# Mutating a minibinder against DNA polymerase III subunit beta

The target was DNA polymerase III subunit beta from an unclassified Treponema.

Target sequence, possibly a single domain: MSAVQLSDKELTQVISAIRKLPQVERAVIFGSRAKGTSKRGSDVDIALFGDAVRRETVVELSNCLNEETVLPYSFDILDFAAIDNPDLIRHIERVGVLIYSKSDA

Starting binder: PPRREITPEEKERLIATLEEYERLLRKYGDRNEELLYRVAEFIQRIIDTYPLDDPEFRRRMRRVVRLWRRLYRRLEERRERERRR

In silico complex, binder last:
């Protein structure tokens, strides 16, 4: 089980979906899975980074992960640049686990 | 990590189990939280154990997971309402 409490095969599918979106420069998982407090929960929170990330990018990834994959999770996708809640921004910066970087691909 | 080829017999058994879970989810999934976790754990084990390149098998899994995800979101909404009371 990875640091974000997803198996390697599950994480690979998430990364493959993100890689299809050239607007995304980096992606992190945050929330209860990043903190290791997820018990039997099935929520996965992902924040996207990139100057070209837009609402359409978020919707497309959400549709891919939540409708097309066989992953038994509920995925919530956010555009980091569009977040205006400072507590959420600090949370993501503090506990977010990098799962994808376009420059490393 | 090793990928095992799925035999025709394993495929038939897994599809039958997926169909049974789909039936149970439709009948009880809106009020049986343990069923939701059991189905998710079954799907997770399949993902970890078998290749997912068979289109029929993948289609059957996707159908179950879509139903599961809809029911899981309803459960979350209910829990939020009850916490506010």
């Amino acid at each position: 089980m990875s640091a974000v409490q997803l198996s390697d095969k599950e994480l690979t599918q998430v990364i493959s979906a993100i890689r299809k979106l050239p607007q995304v420069e980096r992606a992190v998982i945050f929330g209860s899975r990043a903190k290791g407090t997820s018990k039997r929960g099935s929520d996965v929170d992902i924040a996207l980074f990139g100057d070209a990330v837009r609402r359409e990018t978020v919707v497309e990834l959400s549709n891919c992960l939540n409708e097309e994959t066989v992953l038994p999770y509920s995925f919530d996708i956010l555009d980091f640049a569009a977040i205006d809640n400072p507590d959420l921004i600090r949370h993501i910066e503090r506990v977010g686990v990098l799962i994808y970087s376009k420059s490393d691909a | 990590p090793p990928r095992r080829e799925i035999t025709p017999e394993e495929k038939e058994r897994l599809i039958a189990t997926l169909e049974e879970y789909e039936r149970l989810l439709r009948k009880y999934g809106d009020r049986n939280e343990e069923l939701l976790y059991r189905v998710a754990e079954f799907i997770q084990r399949i993902i970890d154990t078998y290749p997912l390149d068979d289109p029929e098998f993948r289609r059957r899994m996707r159908r179950v997971v879509r139903l599961w995800r809809r029911l899981y979101r309803r459960l979350e909404e209910r829990r939020e309402r009850e916490r506010r009371r």

All structures and effects on binding described here were computational predictions, not measurements.

## 1. Gln44Trp

Gln44Trp, in binder helix 2, was predicted to be strongly deleterious relative to the parent, the best design so far and here the starting binder. Glutamine had rested against target Pro72 and hydrogen-bonded to Tyr73. The variant could not be placed reliably, perhaps because the rigid indole did not fit a site suited to a flexible chain.

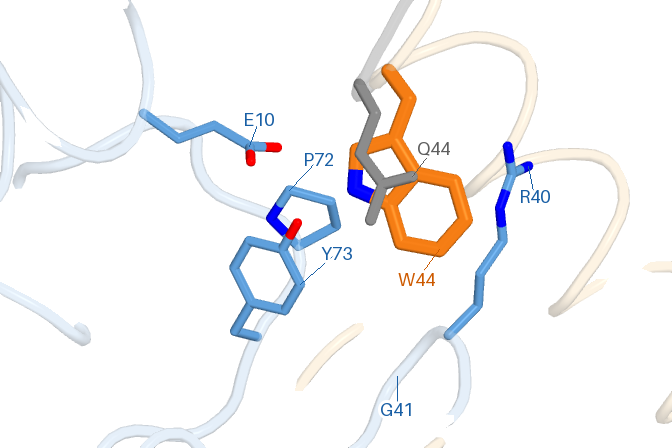
Gln44Trp near target Glu10, Pro72 and Tyr73, with the old side chain gray, the new one orange and target residues blue. These views use one predicted model apiece and draw its polar contacts as dashes; the text goes by what most predictions agree on, which may be fewer bonds.

## 2. Arg62Leu

With Arg62Leu, in helix 3, predicted binding was much stronger. Arginine had hydrogen-bonded to the backbone of target Glu68, whereas leucine lay against Glu68, Thr69 and Val70. Covering this loop with a nonpolar side chain appeared to be worth more than the hydrogen bond. The variant became the parent.

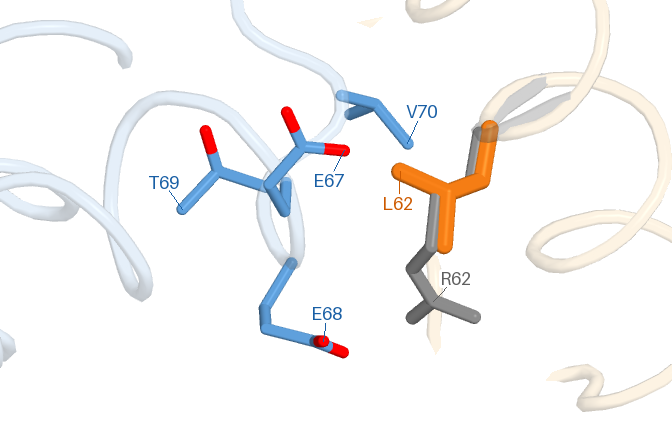
Arg62Leu beside target Glu68, Thr69 and Val70.

## 3. Ala40Gly

Ala40Gly, in helix 2, ranked far below the parent. The alanine methyl had fitted against target Pro72, which glycine only grazed, and binder Arg73 lost its hydrogen bond to the backbone of target Phe75. Glycine probably both left a gap and loosened the helix.

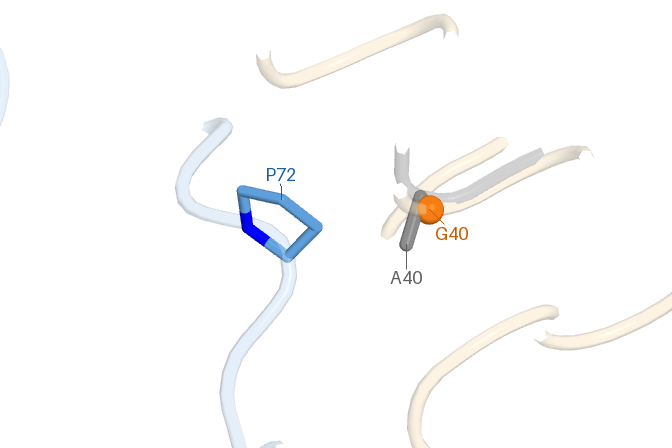
Ala40Gly beside target Pro72.

## 4. Ile47Leu

Predicted binding was weaker with Ile47Leu, in helix 2. Both isomers touched target Val70 and Leu71, so the contacts did not explain the loss. Isoleucine's branching may have matched this surface more closely.

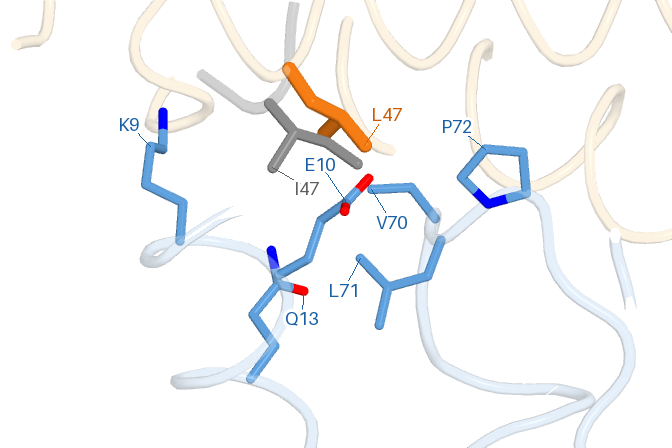
Ile47Leu near target Val70 and Leu71.

## 5. Ala40Ser and Leu62Glu

Together, Ala40Ser in helix 2 and Leu62Glu in helix 3 were predicted to be highly deleterious. Serine exchanged a nonpolar contact with target Pro72 for a hydrogen bond to its backbone. Glutamate kept leucine's contact with target Val70 but not those with Glu68 and Thr69. New hydrogen bonds from binder Arg69 did not compensate. Both mutations made nonpolar sites polar, and their effects could not be separated.

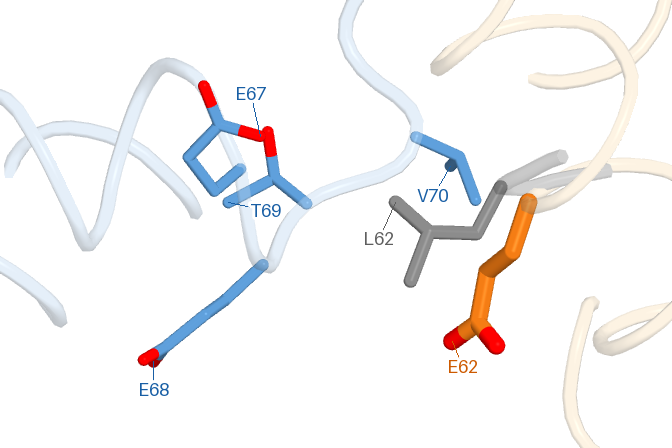
Leu62Glu near target Glu68, Thr69 and Val70.

## 6. Ala40Leu

The Ala40Leu variant ranked lower than the parent. Leucine reached target Arg40 as well as Pro72, but binder Glu34 lost its salt bridge to Arg40, binder Gln44 left Pro72, and binder Trp68 left target Ser42. Despite some new contacts elsewhere, the added bulk seemed to disturb a fit that alanine allowed.

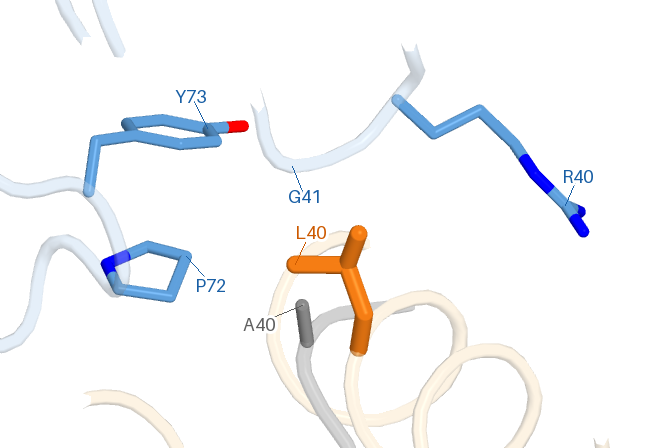
Ala40Leu near target Arg40 and Pro72.

## 7. Arg73Leu

Arg73Leu, in helix 3, was predicted to be neutral and was not kept. Arginine had hydrogen-bonded to target Ser74 and the Phe75 backbone and formed a salt bridge with Asp76; leucine merely brushed Ser74. These polar interactions may have gained little over hydration by water.

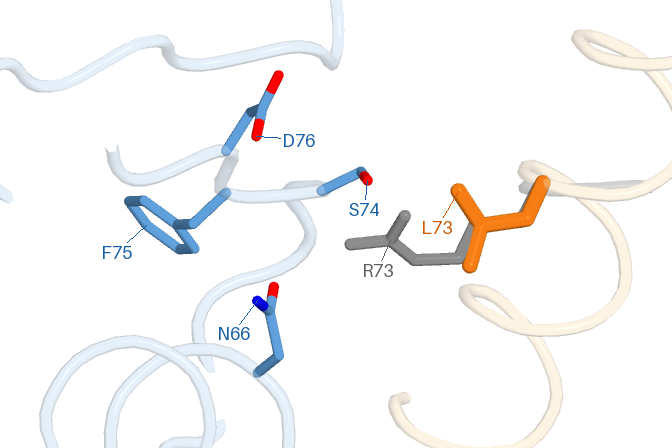
Arg73Leu near target Ser74, Phe75 and Asp76.

## 8. Arg69Phe

Predicted binding was far weaker after Arg69Phe, in helix 3. Arginine had hydrogen-bonded to the backbone of target Asn66, Leu71 and Tyr73, and without it no trustworthy binding mode emerged. A guanidinium group can bridge backbone carbonyls, whereas a phenyl ring would probably leave them without a donor.

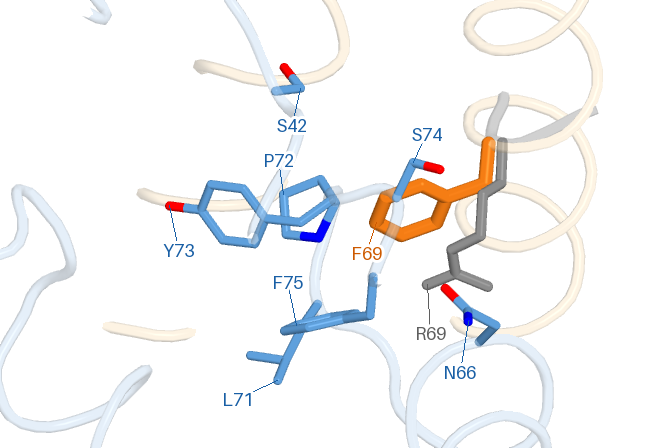
Arg69Phe near target Asn66, Leu71 and Tyr73, with the variant superimposed on the earlier design's pose.

## 9. Pro1Val and Ala40Glu

Combining Pro1Val, in the N-terminal loop, with Ala40Glu ranked much lower. Proline had only skimmed target Lys9, while alanine had sat against Pro72. The variant's placement was uncertain. A large, charged side chain at Pro72 was the likelier cause, although neither mutation was tested alone.

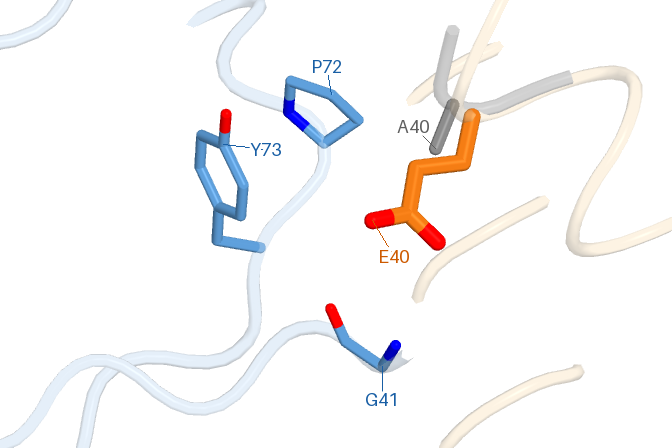
Ala40Glu near target Gly41, Pro72 and Tyr73.

## 10. Glu34Pro and Gln44Glu

The helix 2 pair Glu34Pro and Gln44Glu was predicted to be deleterious. Proline gave up the salt bridge to target Arg40. Glutamate at 44 preserved glutamine's contacts with target Pro72 and Tyr73 but brought a negative charge near Glu10. Either the lost attraction or the added repulsion could have been responsible.

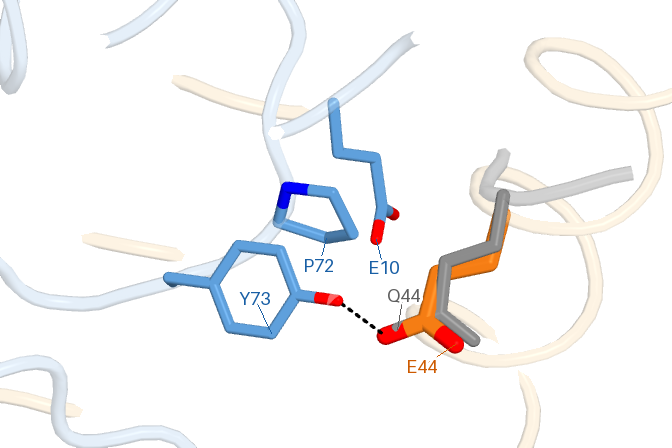
Gln44Glu near target Glu10, Pro72 and Tyr73.

## 11. Glu34Asp and Val65Met

Glu34Asp with Val65Met weakened predicted binding. Aspartate kept the charge but lost the bridge to target Arg40, presumably for lack of reach. Methionine, in helix 3, extended valine's contact with target Val70 to Pro72, while binder Ala40 and Trp68 lost hold of that proline. Crowding may have contributed, but the two effects were not isolated.

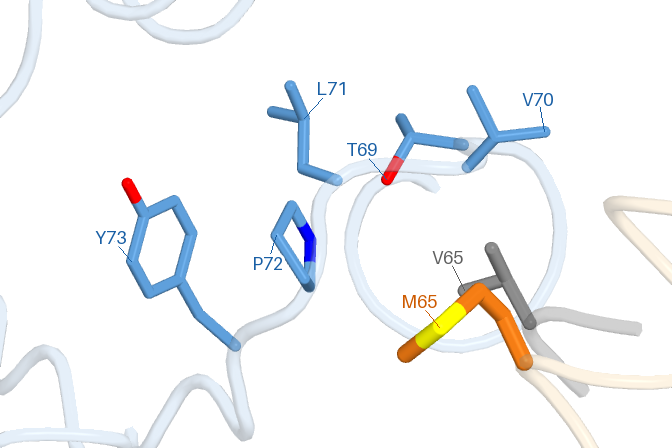
Val65Met near target Val70 and Pro72.

## 12. Glu34Trp

On its own, Glu34Trp ranked below the parent. The salt bridge to target Arg40 disappeared, and tryptophan found no lasting partner. Every replacement of Glu34 had removed this bridge and ranked lower, suggesting that both glutamate's charge and its length mattered.

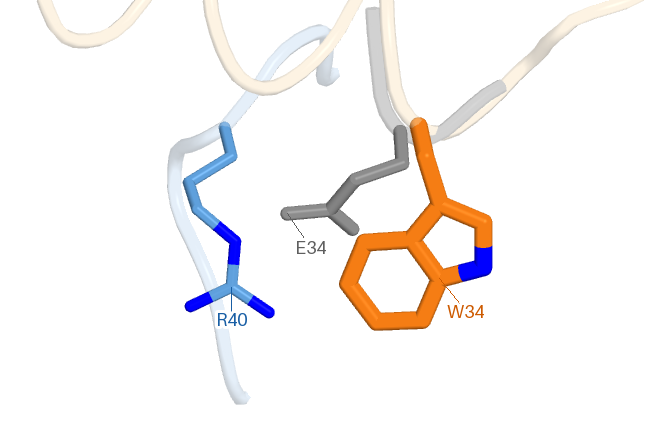
Glu34Trp near target Arg40.

## 13. Glu41Thr and Leu62Glu

Predicted binding was weaker when Glu41Thr, in helix 2, accompanied Leu62Glu. The binder adopted a different pose. Glu41 had made only marginal contact with target Arg40, and threonine now lay against Phe30 and Leu78, while position 62 lost its grip on target Glu68, Thr69 and Val70. Losing the leucine anchor may have permitted the move, though threonine could also have promoted it.

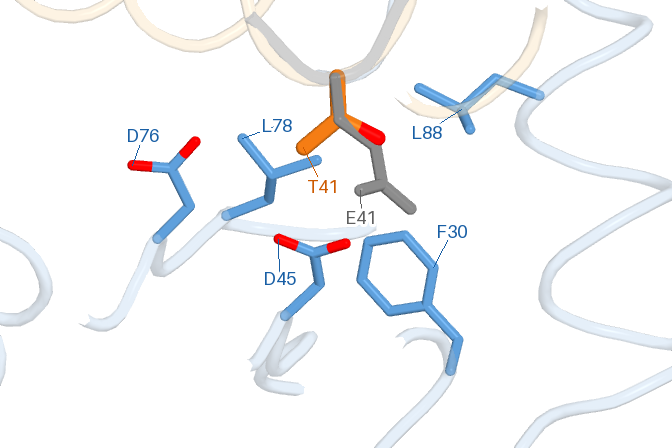
Glu41Thr near target Phe30 and Leu78, with the old binder superimposed on the new pose.

## 14. Gln44Arg and Glu76Arg

Gln44Arg in helix 2 and Glu76Arg in helix 3 were jointly predicted to be beneficial. Arg44 lost glutamine's hydrogen bond but lay along target Glu10, Pro72 and Tyr73. Binder Glu76 had faced the similarly charged target Asp43; arginine instead formed salt bridges with target Asp43 and Asp76 and hydrogen-bonded to Ser74. Both mutations put positive charge beside acidic residues, a plausible reason for the gain, though their shares were unknown. This variant became the parent.

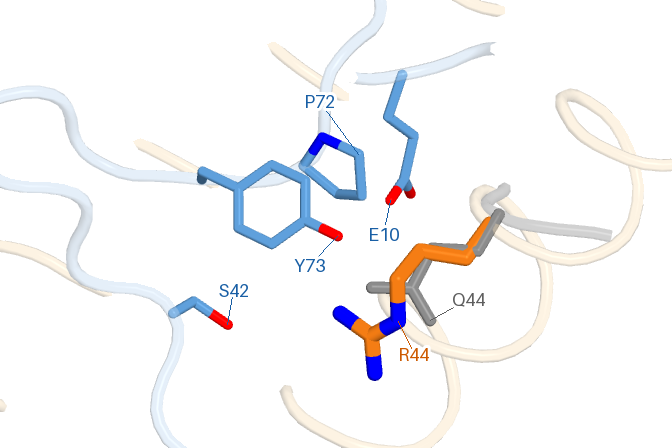
Gln44Arg near target Glu10, Pro72 and Tyr73.

## 15. Lys27Glu and Arg83Glu

Lys27Glu in helix 1, paired with Arg83Glu near the end of helix 3, ranked level with the parent and was not adopted. Neither position engaged the target consistently before or after, which probably explained why the charge reversals were tolerated.

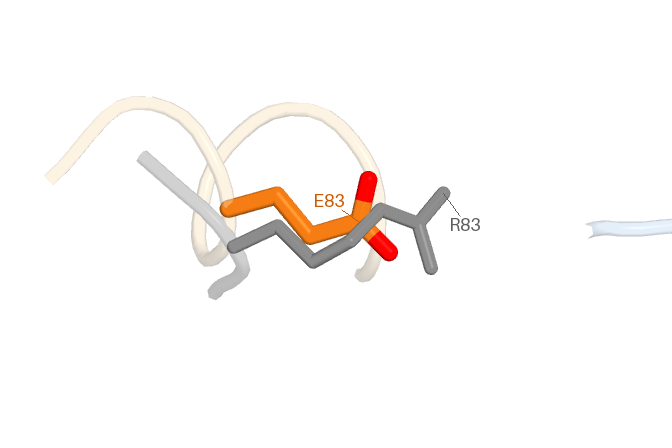
Arg83Glu, with no target residue close enough to draw.

## 16. Lys27Glu

Alone, Lys27Glu was predicted to be neutral, and the parent stood. Neither lysine nor glutamate at this helix 1 position had a stable partner on the target.

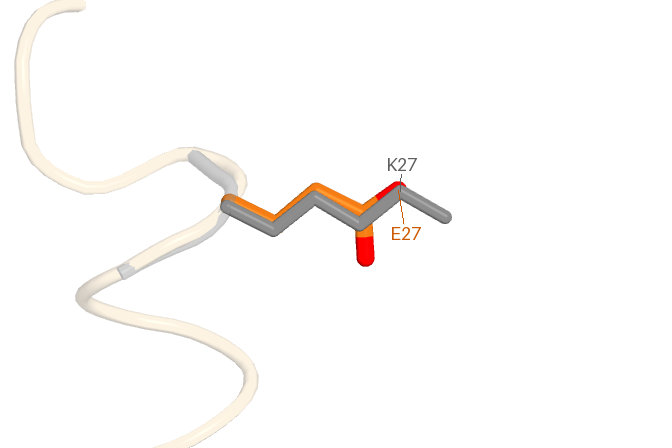
Lys27Glu, with no target residue near enough to show.

## 17. Arg83Glu

Arg83Glu by itself left predicted binding about the same and was not retained. This position also stayed clear of the interface. The paired variant's neutrality therefore did not seem to conceal opposing effects.

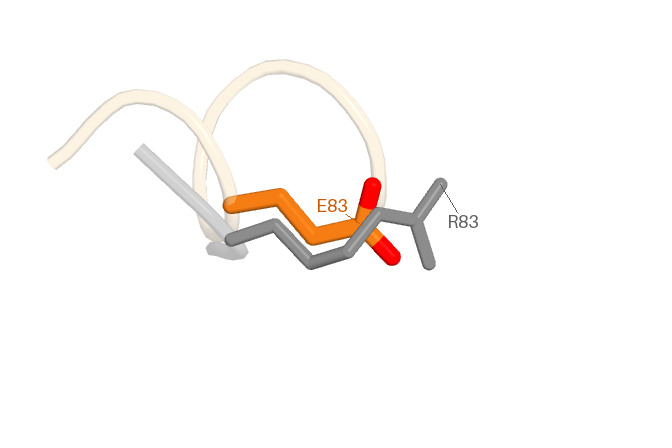
Arg83Glu, with no target residue within drawing range.

## 18. Ile43Leu and Arg76Glu

Ile43Leu in helix 2, combined with the reversion Arg76Glu, ranked far lower. Leucine still touched target Pro72, as isoleucine had, but binder Ala40 no longer did. Glutamate forfeited the bonds to target Asp43, Ser74 and Asp76 and again placed negative charge beside Asp43. The result was consistent with a useful role for Arg76, although altered packing at Pro72 could also have contributed.

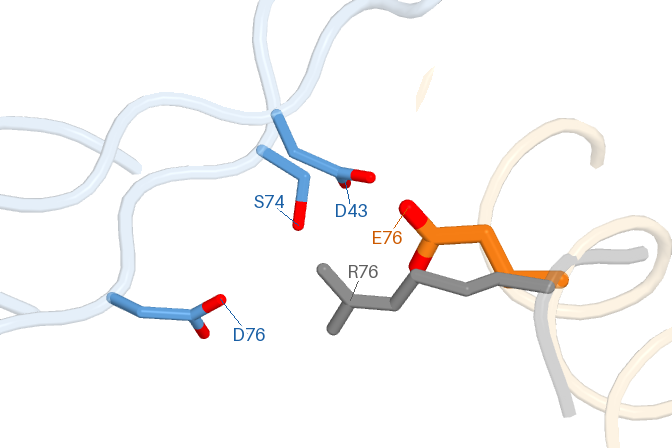
Arg76Glu near target Asp43, Ser74 and Asp76.

## The best design and what the target favored

The best design was variant 14, which carried Gln44Arg, Arg62Leu and Glu76Arg. It ranked far above the starting binder, and its interface was predicted with confidence.

Final binder: PPRREITPEEKERLIATLEEYERLLRKYGDRNEELLYRVAEFIRRIIDTYPLDDPEFRRRMLRVVRLWRRLYRRLRERRERERRR

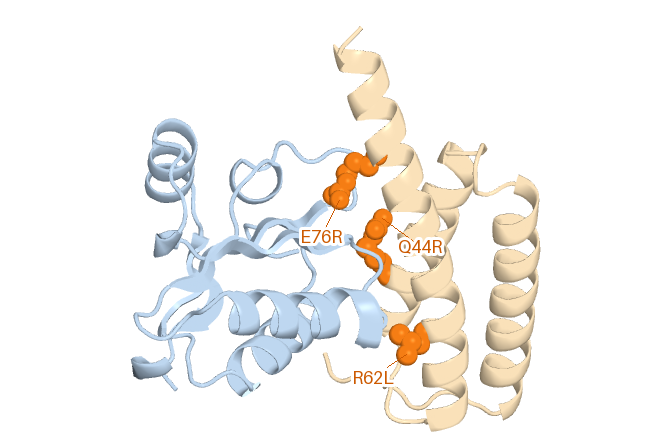
The final complex, with the target pale blue, the binder pale orange and side chains that differed from the start as orange spheres.

The predictions favored close nonpolar contact along the target loop from Glu68 to Tyr73. Binder Ile47, Met61, Leu62 and Val65 surrounded target Val70, while binder Ala40, Ile43 and Trp68 met target Pro72. Leucine at 62 gave the clearest single gain. Shape mattered too: alanine was preferred to glycine or leucine at 40, and isoleucine to leucine at 47. Met61 and Trp68 were never varied, nor was binder Tyr72, which contacted target Ser42, Asp43 and Ser74.

Around this core, the predictions favored arginine at 69 to donate hydrogen bonds to the target backbone, and glutamate at 34 to reach target Arg40. Arginines at 44 and 76, facing target Glu10 and the Asp43 and Asp76 patch respectively, were favored as a pair. Binder positions 27, 73 and 83 tolerated the mutations tried.

The predictions argued against bulky aromatics at 44 or 69 and against breaking the Glu34 salt bridge. Less conclusively, since the evidence came from paired mutations, they disfavored polar residues at 40 or 62 and acidic residues at 44 or 76.